# Designing a minibinder against a DIM6/NTAB family protein

The target is a conserved protein of the DIM6/NTAB family from Micrococcaceae.

Target sequence: MTLTHEPHTAAWDTDLSLGNLRSGLSAFPTGVVALAGLADDVPEVMVSSSFGVGISWEPALVSFSAQNSSRTWPRLRRAGAIGVSLLAADQTPLCRQLASREGARFAGLDVHRSPHDALLIGGSSLWLETRVHAEVPAGDHTVVLLEVTAFADHTDTAPPAALHRNLFHGLRAL

Starting binder: SDDDDEDDEGLTDDQFLKRASGLLDKFEALMKKWKENGKKEKYIKKAAKVYKKIPDAYDDVEVLLDVGKYRSIVDNYEEQQ

A model of the two together, with the target as the first chain:
């Protein structure tokens, strides 16, 4: 190991303007999930690229962050159970439809109900049934912690997409 | 000229989705023209106007592939205005 006595200051980017920051942070690959449920018997759905697993193992917690300006999260959070569907590589075109604020967001989709009436997208790579555990203010977002109550793994038949540098990619094992 | 007109129509669910998708297509097309035509301000100025309308039709635009390619560029342009 070689450790210099001087920090590497010339390589650091301290321009945290929104555009520059978004460009730089797009280097982190993420999955894309659809979150869906029945809120007062109305189906609601939103999509997220901020989903994290392994937040806790006991209880089993996962997370995502919702923009404080989201009009969907205030409705979806009222659902008794929230389904999380990890979008498969061939489902990335659905992001446009699922992210729409109005209209037939579920049109043409094979929607499944979990044991506690969460909504799940057929053909996706992974289904989680969840319930809201906590919401934590985080600047212009709220970090939502979700407790997993059931799951179904479909990755053998529906490989997931990754989002990296604002492009969707398939996965290949090293 | 007519690129600034906005019609507020009572839309069916299918019409709404088509109009919303059209905003994304228009934005991408303008940004491609901007890139291909020497980054002329005319194209990014129009693209920024379309960009401002997208949140009216979509939540969480960060997952939209058509927007994500160019989002940082438009954000930087808007900040300079």
């Amino acid at each position: 190991m070689t450790l210099t006595h001087e920090p590497h200051t010339a390589a650091w980017d301290t321009d945290l303007s929104l555009g520059n920051l978004r460009s730089g942070l797009s280097a982190f690959p993420t999955g894309v999930v659809a979150l869906a449920g029945l809120a007062d018997d109305v189906p609601e759905v939103m999509v997220s690229s901020s989903f994290g697993v392994g937040i806790s193992w006991e209880p089993a917690l996962v997370s995502f962050s919702a923009q404080n300006s989201s009009r969907t999260w205030p409705r979806l959070r009222r659902a008794g159970a929230i389904g999380v569907s990890l979008l498969a590589a061939d489902q990335t075109p659905l992001c446009r439809q699922l992210a729409s604020r109005e209209g037939a967001r579920f049109a043409g989709l094979d929607v499944h109900r979990s044991p506690h009436d969460a909504l799940l997208i057929g053909g996706s790579s992974l289904w989680l049934e969840t319930r809201v555990h906590a919401e934590v203010p985080a600047g212009d977002h709220t970090v939502v912690l979700l407790e997993v109550t059931a799951f179904a793994d479909h990755t053998d038949t529906a490989p997931p997409a990754a989002l990296h540098r604002n492009l969707f990619h398939g996965l290949r094992a090293l | 000229s007519d690129d600034d007109d906005e019609d507020d129509e009572g839309l069916t669910d299918d019409q709404f989705l088509k109009r919303a998708s059209g905003l994304l297509d228009k934005f991408e097309a303008l940004m491609k023209k901007w890139k291909e035509n020497g980054k002329k301000e005319k194209y990014i100025k129009k693209a920024a106007k379309v960009y401002k309308k997208i949140p009216d039709a979509y939540d969480d635009v960060e997952v939209l592939l058509d927007v994500g390619k160019y989002r940082s560029i438009v954000d930087n342009y808007e900040e300079q205005q």

Every structure and effect described here comes from comparing computed models of the interface, not from measurement.

## L24F/D56R/Y58R/L65K

True or false: with L24F/D56R/Y58R/L65K, the binder no longer binds as well as the baseline, the best design so far?

True: predicted binding is far weaker, with no reliable placement on the target. In the baseline, binder Leu24 and Tyr58 rest against target Arg96, and Leu65 against target Leu167 and Phe168. New arginines near target Arg96 and Arg101 may be repelled, but no single swap can be blamed.

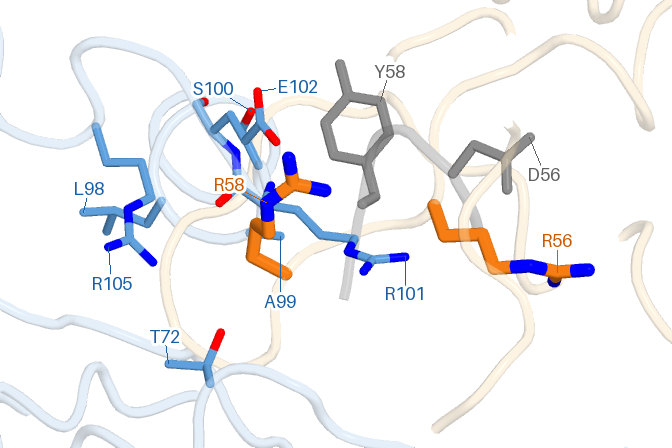
Y58R and D56R overlaid on the baseline pose near target Ala99, Ser100 and Arg101, with old side chains gray, new ones orange and target residues blue. Here and below, any dashes link polar atoms that lie close in one sampled model; the text follows the consensus of the predictions, so the two can differ.

## D13M/L24Q/D56E/Y58Q

How does D13M/L24Q/D56E/Y58Q affect complex formation?

It is predicted to be strongly disfavoured, and the model cannot settle on an arrangement. Glutamines replace binder Leu24 and Tyr58, plausibly removing nonpolar cover from the long side chain of target Arg96. The other swaps could also contribute.

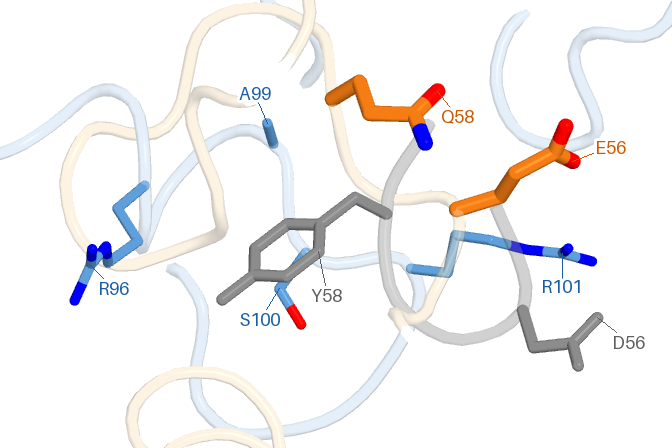
Y58Q and D56E overlaid on the baseline pose beside target Arg96 and Arg101.

## R71Q

What's the likely effect of R71Q?

Likely no real change in binding. Binder Arg71, in helix 3, lies against target Arg22 despite their shared positive charge. Glutamine keeps the contact without the like charge, which suggests that any repulsion costs little. The baseline keeps Arg71.

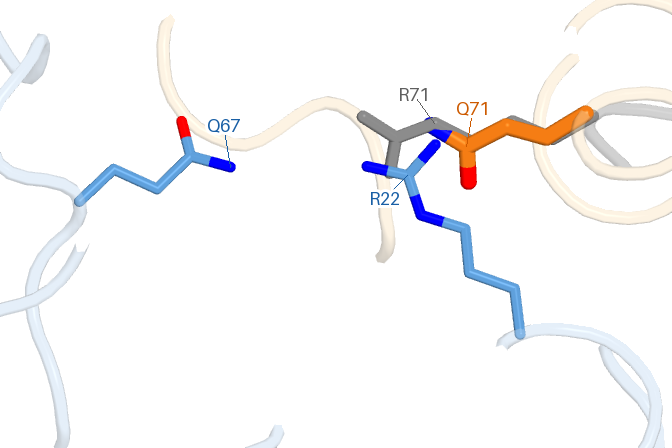
R71Q with target Arg22 and Gln67.

## V61L

True or false: V61L leaves the binder holding the target less well than the baseline does?

True: predicted binding drops sharply, and the docking becomes uncertain. Binder Val61 sits in the loop between helices 2 and 3 and has no lasting target contact, so the contacts do not explain this result.

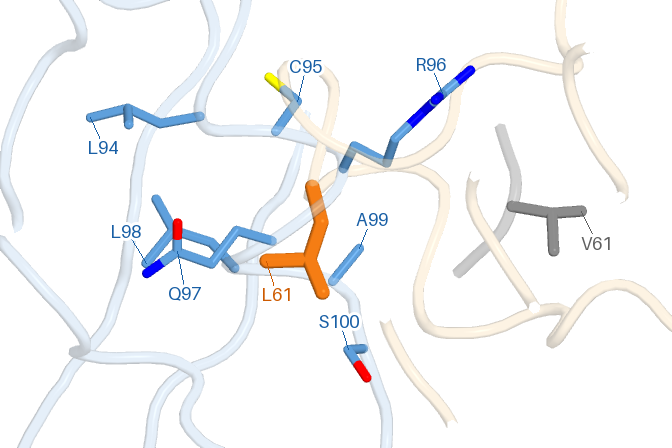
V61L overlaid on the baseline pose near target Cys95, Arg96 and Ala99.

## L64Q

What does L64Q do to complex formation?

It is predicted to be disfavoured, with no dependable pose. Binder Leu64, in the same loop, leans on target Arg96. Arginine has a hydrocarbon stem beneath its charged tip, and leucine probably suits that stem better than polar glutamine does.

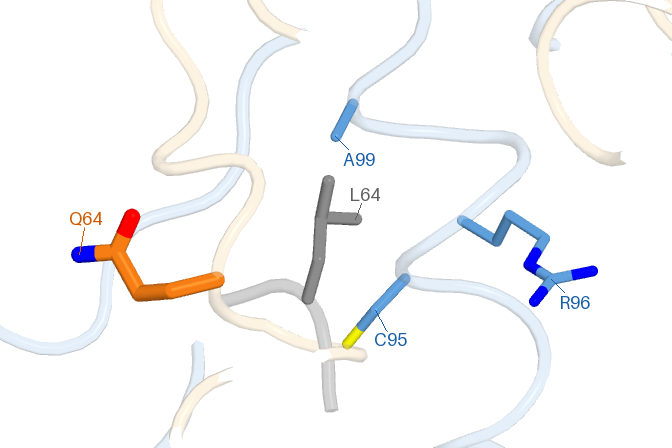
L64Q overlaid on the baseline pose with target Cys95, Arg96 and Ala99.

## F16Y/Y58D/L64F/D66E

What should we expect from F16Y/Y58D/L64F/D66E?

Likely a large loss in binding, with the binder's position unresolved. In the baseline, binder Phe16 touches target Glu102, while binder Tyr58, Leu64 and Asp66 surround target Arg96, the last through a salt bridge. Reshaping so much around one arginine may spoil the fit.

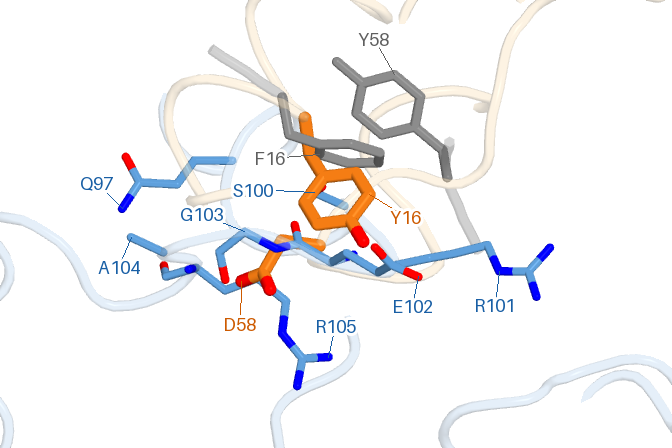
Y58D and F16Y overlaid on the baseline pose along target Ser100 to Arg105.

## L65P

True or false: with L65P, the binder falls behind the baseline?

False: it is predicted to bind better. Binder Leu65 lies against target Leu167 and Phe168. Proline keeps Phe168 and trades Leu167 for Asn166, while binder Leu64 now reaches target Cys95. Position 65 begins helix 3, where proline fits well and may steady the adjoining loop. This candidate becomes the baseline.

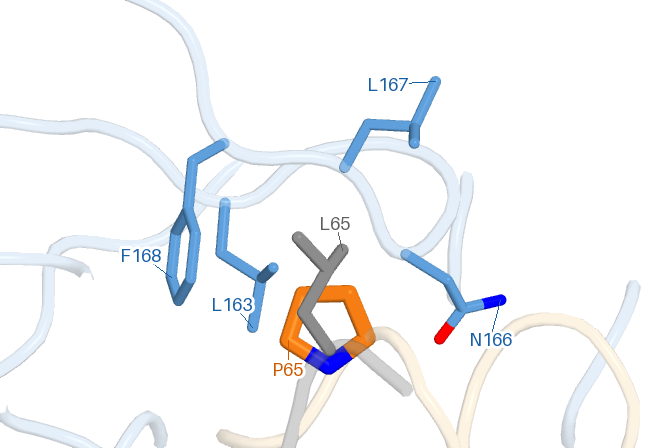
L65P with target Leu163, Asn166, Leu167 and Phe168.

## Y51R/D59E/D66S/E79K

Is complex formation helped or hindered by Y51R/D59E/D66S/E79K?

It is predicted to be heavily disfavoured, and no clear binding mode emerges. Binder Asp59 hydrogen-bonds to target Ser70 and Thr72, pairs backbones with Ala99 and forms a salt bridge with Arg101. Longer glutamate may not fit this network. The other swaps also make the binder more positive against an arginine-rich surface.

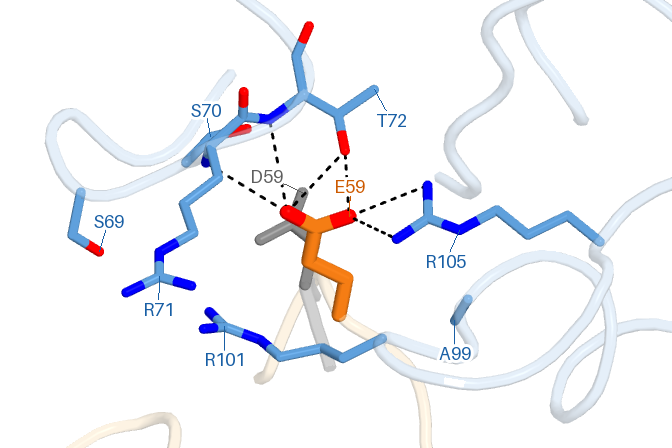
D59E among target Ser70, Thr72, Ala99 and Arg101.

## D13T/D59E/S72H/D75V

What's the likely effect of D13T/D59E/S72H/D75V?

Likely a steep loss in binding, without a trustworthy pose. Besides lengthening binder Asp59 again, this candidate alters helix 3, where Ser72 hydrogen-bonds to the target backbone at Gly19 and Ser23, and Asp75 pairs with target Arg22. Histidine may crowd the former site, and valine cannot form a salt bridge.

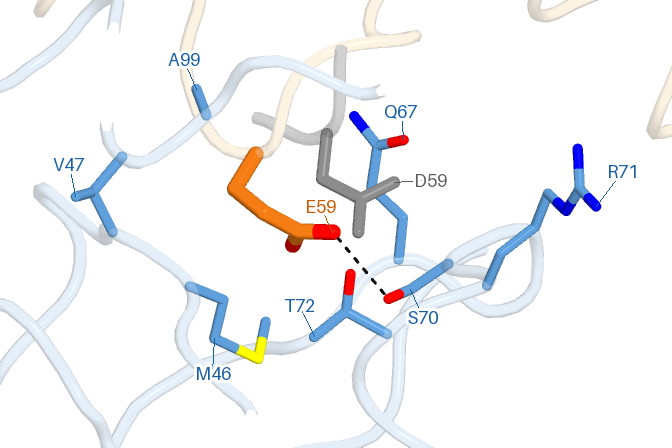
D59E near target Ser70, Arg71, Thr72 and Ala99.

## D14Y/F16A/Y58M/K69M

True or false: D14Y/F16A/Y58M/K69M weakens binding relative to the baseline?

True: predicted binding is much poorer, and the placement is doubtful. The binder loses the rings of Phe16, against target Glu102, and Tyr58, against target Arg96, Ala99 and Ser100. Flexible methionine may be a poor substitute for flat tyrosine, though the candidate does not isolate that swap.

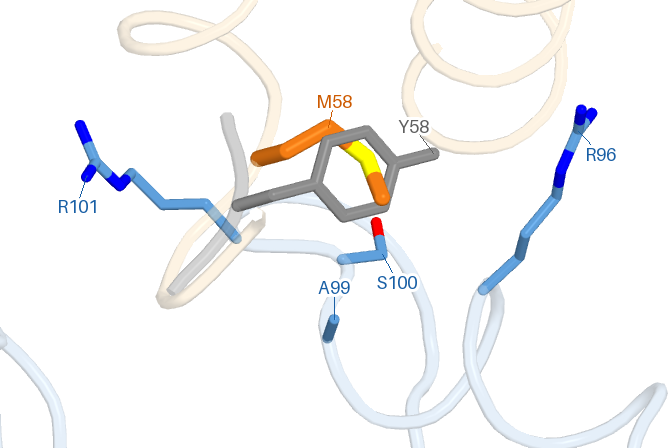
Y58M with target Arg96, Ala99, Ser100 and Arg101.

## Y58I/G68S/K69A/D75V

How does complex formation respond to Y58I/G68S/K69A/D75V?

It is predicted to be strongly disfavoured, leaving no convincing complex. The binder gives up the Tyr58 ring, the Lys69 contact with target Leu167 and the Asp75 salt bridge to target Arg22. Serine also adds bulk where binder Gly68 hydrogen-bonds through its backbone to target Asn166. Any of these could matter.

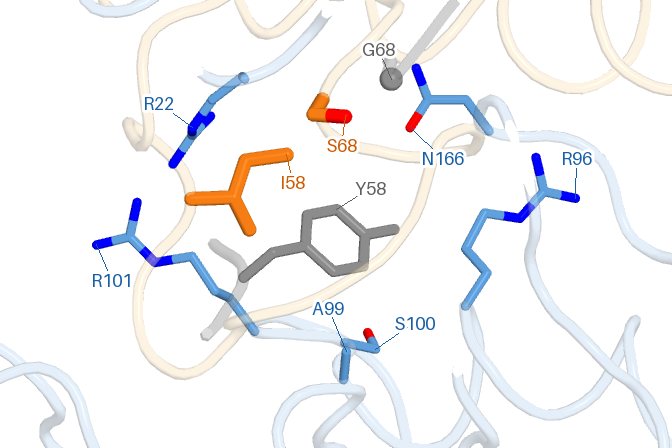
Y58I and G68S with target Arg22, Arg96, Ala99 and Asn166.

## D14E

What is D14E likely to do?

Likely nothing much to binding. Binder Asp14, in helix 1, only grazes target Ala104, and glutamate makes no lasting contact. Binder Asp59 also stops packing against target Ser70, at no apparent cost. Position 14 seems peripheral, and the baseline keeps aspartate.

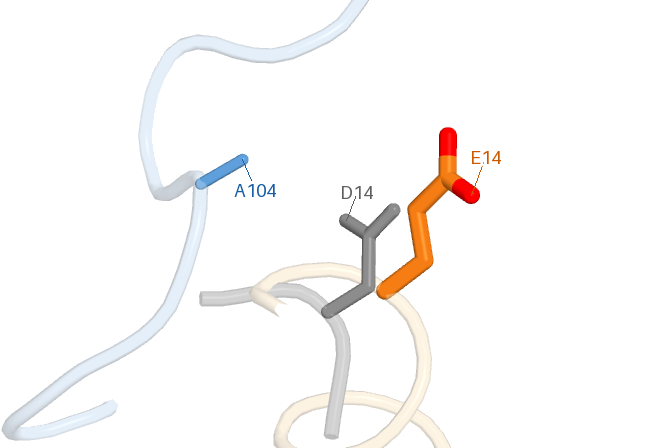
D14E beside target Ala104.

## D60Q/P65V/R71K/S72R

True or false: with D60Q/P65V/R71K/S72R, the binder no longer matches the baseline?

True: it is predicted to bind far less well, with no settled orientation. Binder Asp60 only brushes target Val47 to Ser49 and Gln67. More suspect are the loss of the helpful Pro65 and the bulky arginine replacing binder Ser72, close against target Gly19.

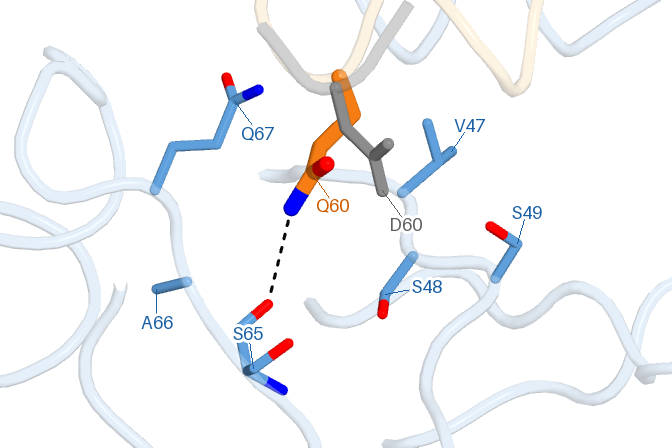
D60Q near target Val47, Ser48, Ser49 and Gln67.

## D13V/D56Y/D75W/N76L

What does D13V/D56Y/D75W/N76L mean for complex formation?

It is predicted to be greatly disfavoured, and the model finds no firm docking site. Binder Asp56 lies near target Arg71 and Arg101, and binder Asp75 forms a salt bridge with target Arg22. Replacing these acids with large aromatic groups may cost both charge attraction and fit.

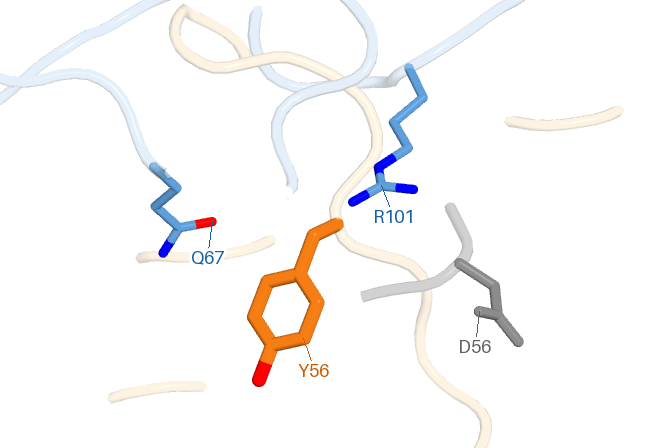
D56Y overlaid on the baseline pose with target Gln67 and Arg101.

## D13E/F16E/V61L/D66T

What's the likely effect of D13E/F16E/V61L/D66T?

Likely a gain in binding. Binder Glu13 adds a backbone hydrogen bond with target Ala104, and binder Glu16 touches target Glu102 as phenylalanine did. Binder Asp59 gains a salt bridge to target Arg105 while letting go of Ser70 and the Arg71 backbone.

Binder Thr66 gives up the salt bridge to target Arg96, so that pairing appears dispensable here. Leu61 makes no steady target contact, yet is tolerated despite its earlier failure alone: context matters. No swap can take sole credit, and all four enter the baseline.

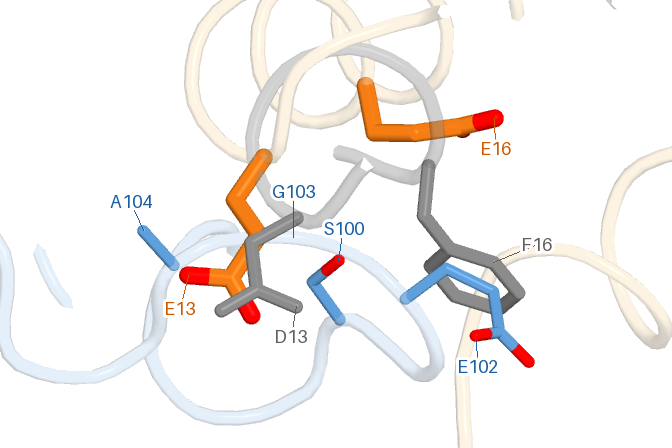
D13E and F16E with target Ser100, Glu102, Gly103 and Ala104.

## A57M

True or false: A57M makes the binder less effective than the baseline?

True: predicted binding is weaker. At the end of helix 2, methionine keeps the backbone hydrogen bond that binder Ala57 makes with target Arg101. Binder Val63 gains contact with target Ser49, but binder Glu13 loses its backbone bond to target Ala104. The larger side chain may nudge that target loop away from helix 1.

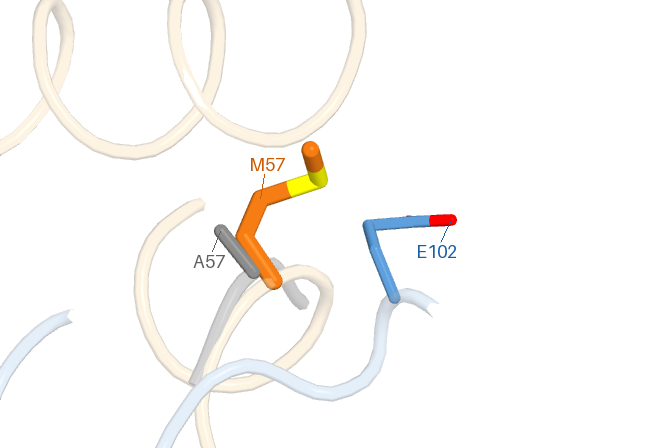
A57M beside target Glu102.

## E13K/G22A/P55L/E62D

How does complex formation fare with E13K/G22A/P55L/E62D?

It is predicted to be favoured. Binder Lys13 keeps the backbone bond to target Ala104 and, like binder Glu16, now touches target Gly103. Binder Leu55 retains proline's backbone bond to target Arg101, and binder Asp56 adds another. Binder Ala22 makes no steady target contact but may stabilise helix 1.

Meanwhile, shortening binder Glu62 removes a salt bridge with target Arg22, and binder Asp59 loses its hydrogen bond to target Thr72. A closer fit along the target loop may outweigh these losses. The whole set joins the baseline.

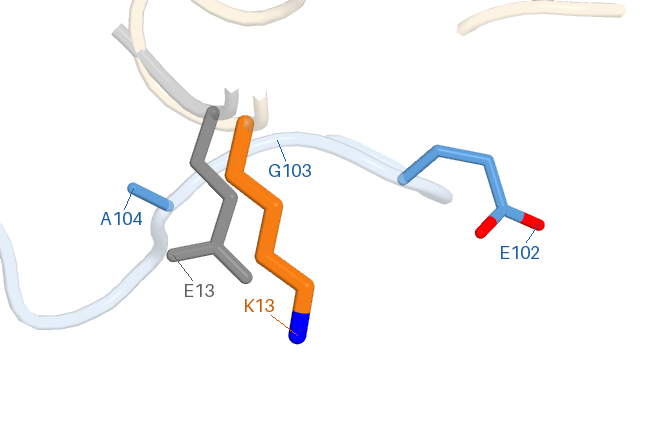
E13K with target Glu102, Gly103 and Ala104.

## D14Y/D25R/Y58R/L64F

What is the likely result of D14Y/D25R/Y58R/L64F?

Likely a major loss in binding, with no credible pose. Binder Asp25 forms a salt bridge with target Arg96, and binder Tyr58 and Leu64 press against that same residue. Arginines at 25 and 58 probably turn attraction and packing into repulsion.

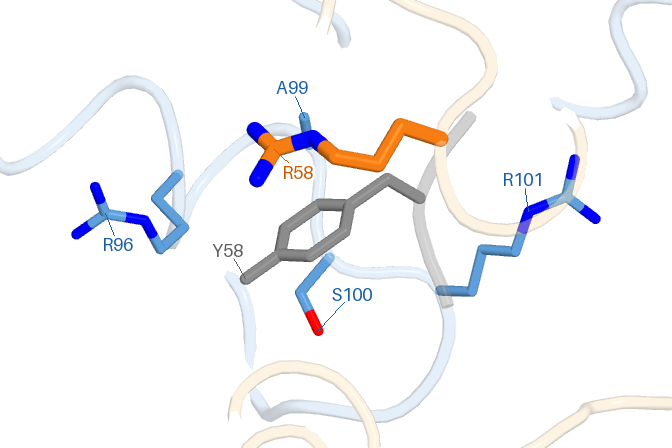
Y58R with target Arg96, Ala99, Ser100 and Arg101.

## The resulting design

The best design carries D13K/F16E/G22A/P55L/V61L/E62D/L65P/D66T relative to the start. It is predicted to bind far better, and its interface is modelled with confidence.

Final binder: SDDDDEDDEGLTKDQELKRASALLDKFEALMKKWKENGKKEKYIKKAAKVYKKILDAYDDLDVLPTVGKYRSIVDNYEEQQ

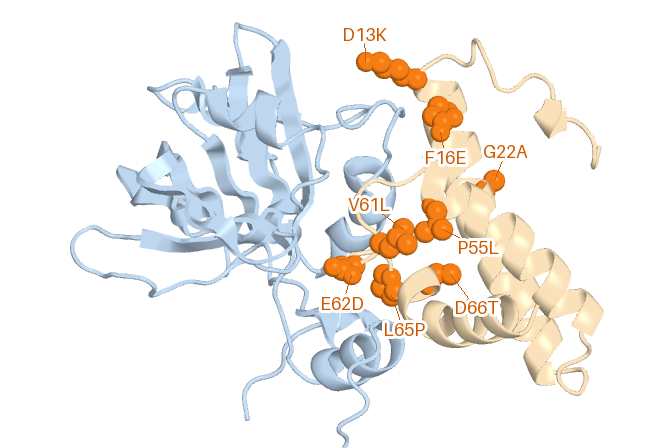
The whole final complex, with the target pale blue, the binder pale orange and side chains that differ from the start as orange spheres.

## What this target wants

The predictions favour a binder that surrounds target Arg96 with packing from Leu24, Tyr58 and Leu64, a hydrogen bond from Ser21 and a salt bridge from Asp25. Glutamine at binder position 64 hurts on its own. Every candidate replacing Tyr58 fares far worse, although always alongside other swaps.

They also favour backbone hydrogen bonds to target Ala99, Arg101 and Ala104, supplied by binder residues 55 to 59 and 13. Side chains can vary at 13 and 55, but small alanine is preferred to methionine at 57. Aspartate is the safer choice at binder position 59, where it pairs with target Arg105.

Elsewhere, the models favour binder Pro65 against target Asn166 and Phe168, and retain Val63 against target Val47, Ser48 and Cys95, and small Ser72 against target Gly19. The swaps tried singly at binder positions 14 and 71 change little. With less certainty, since the evidence comes from combined swaps, the predictions argue against new positive charges near target Arg96 and Arg101, and against replacing binder Asp56 or Asp75.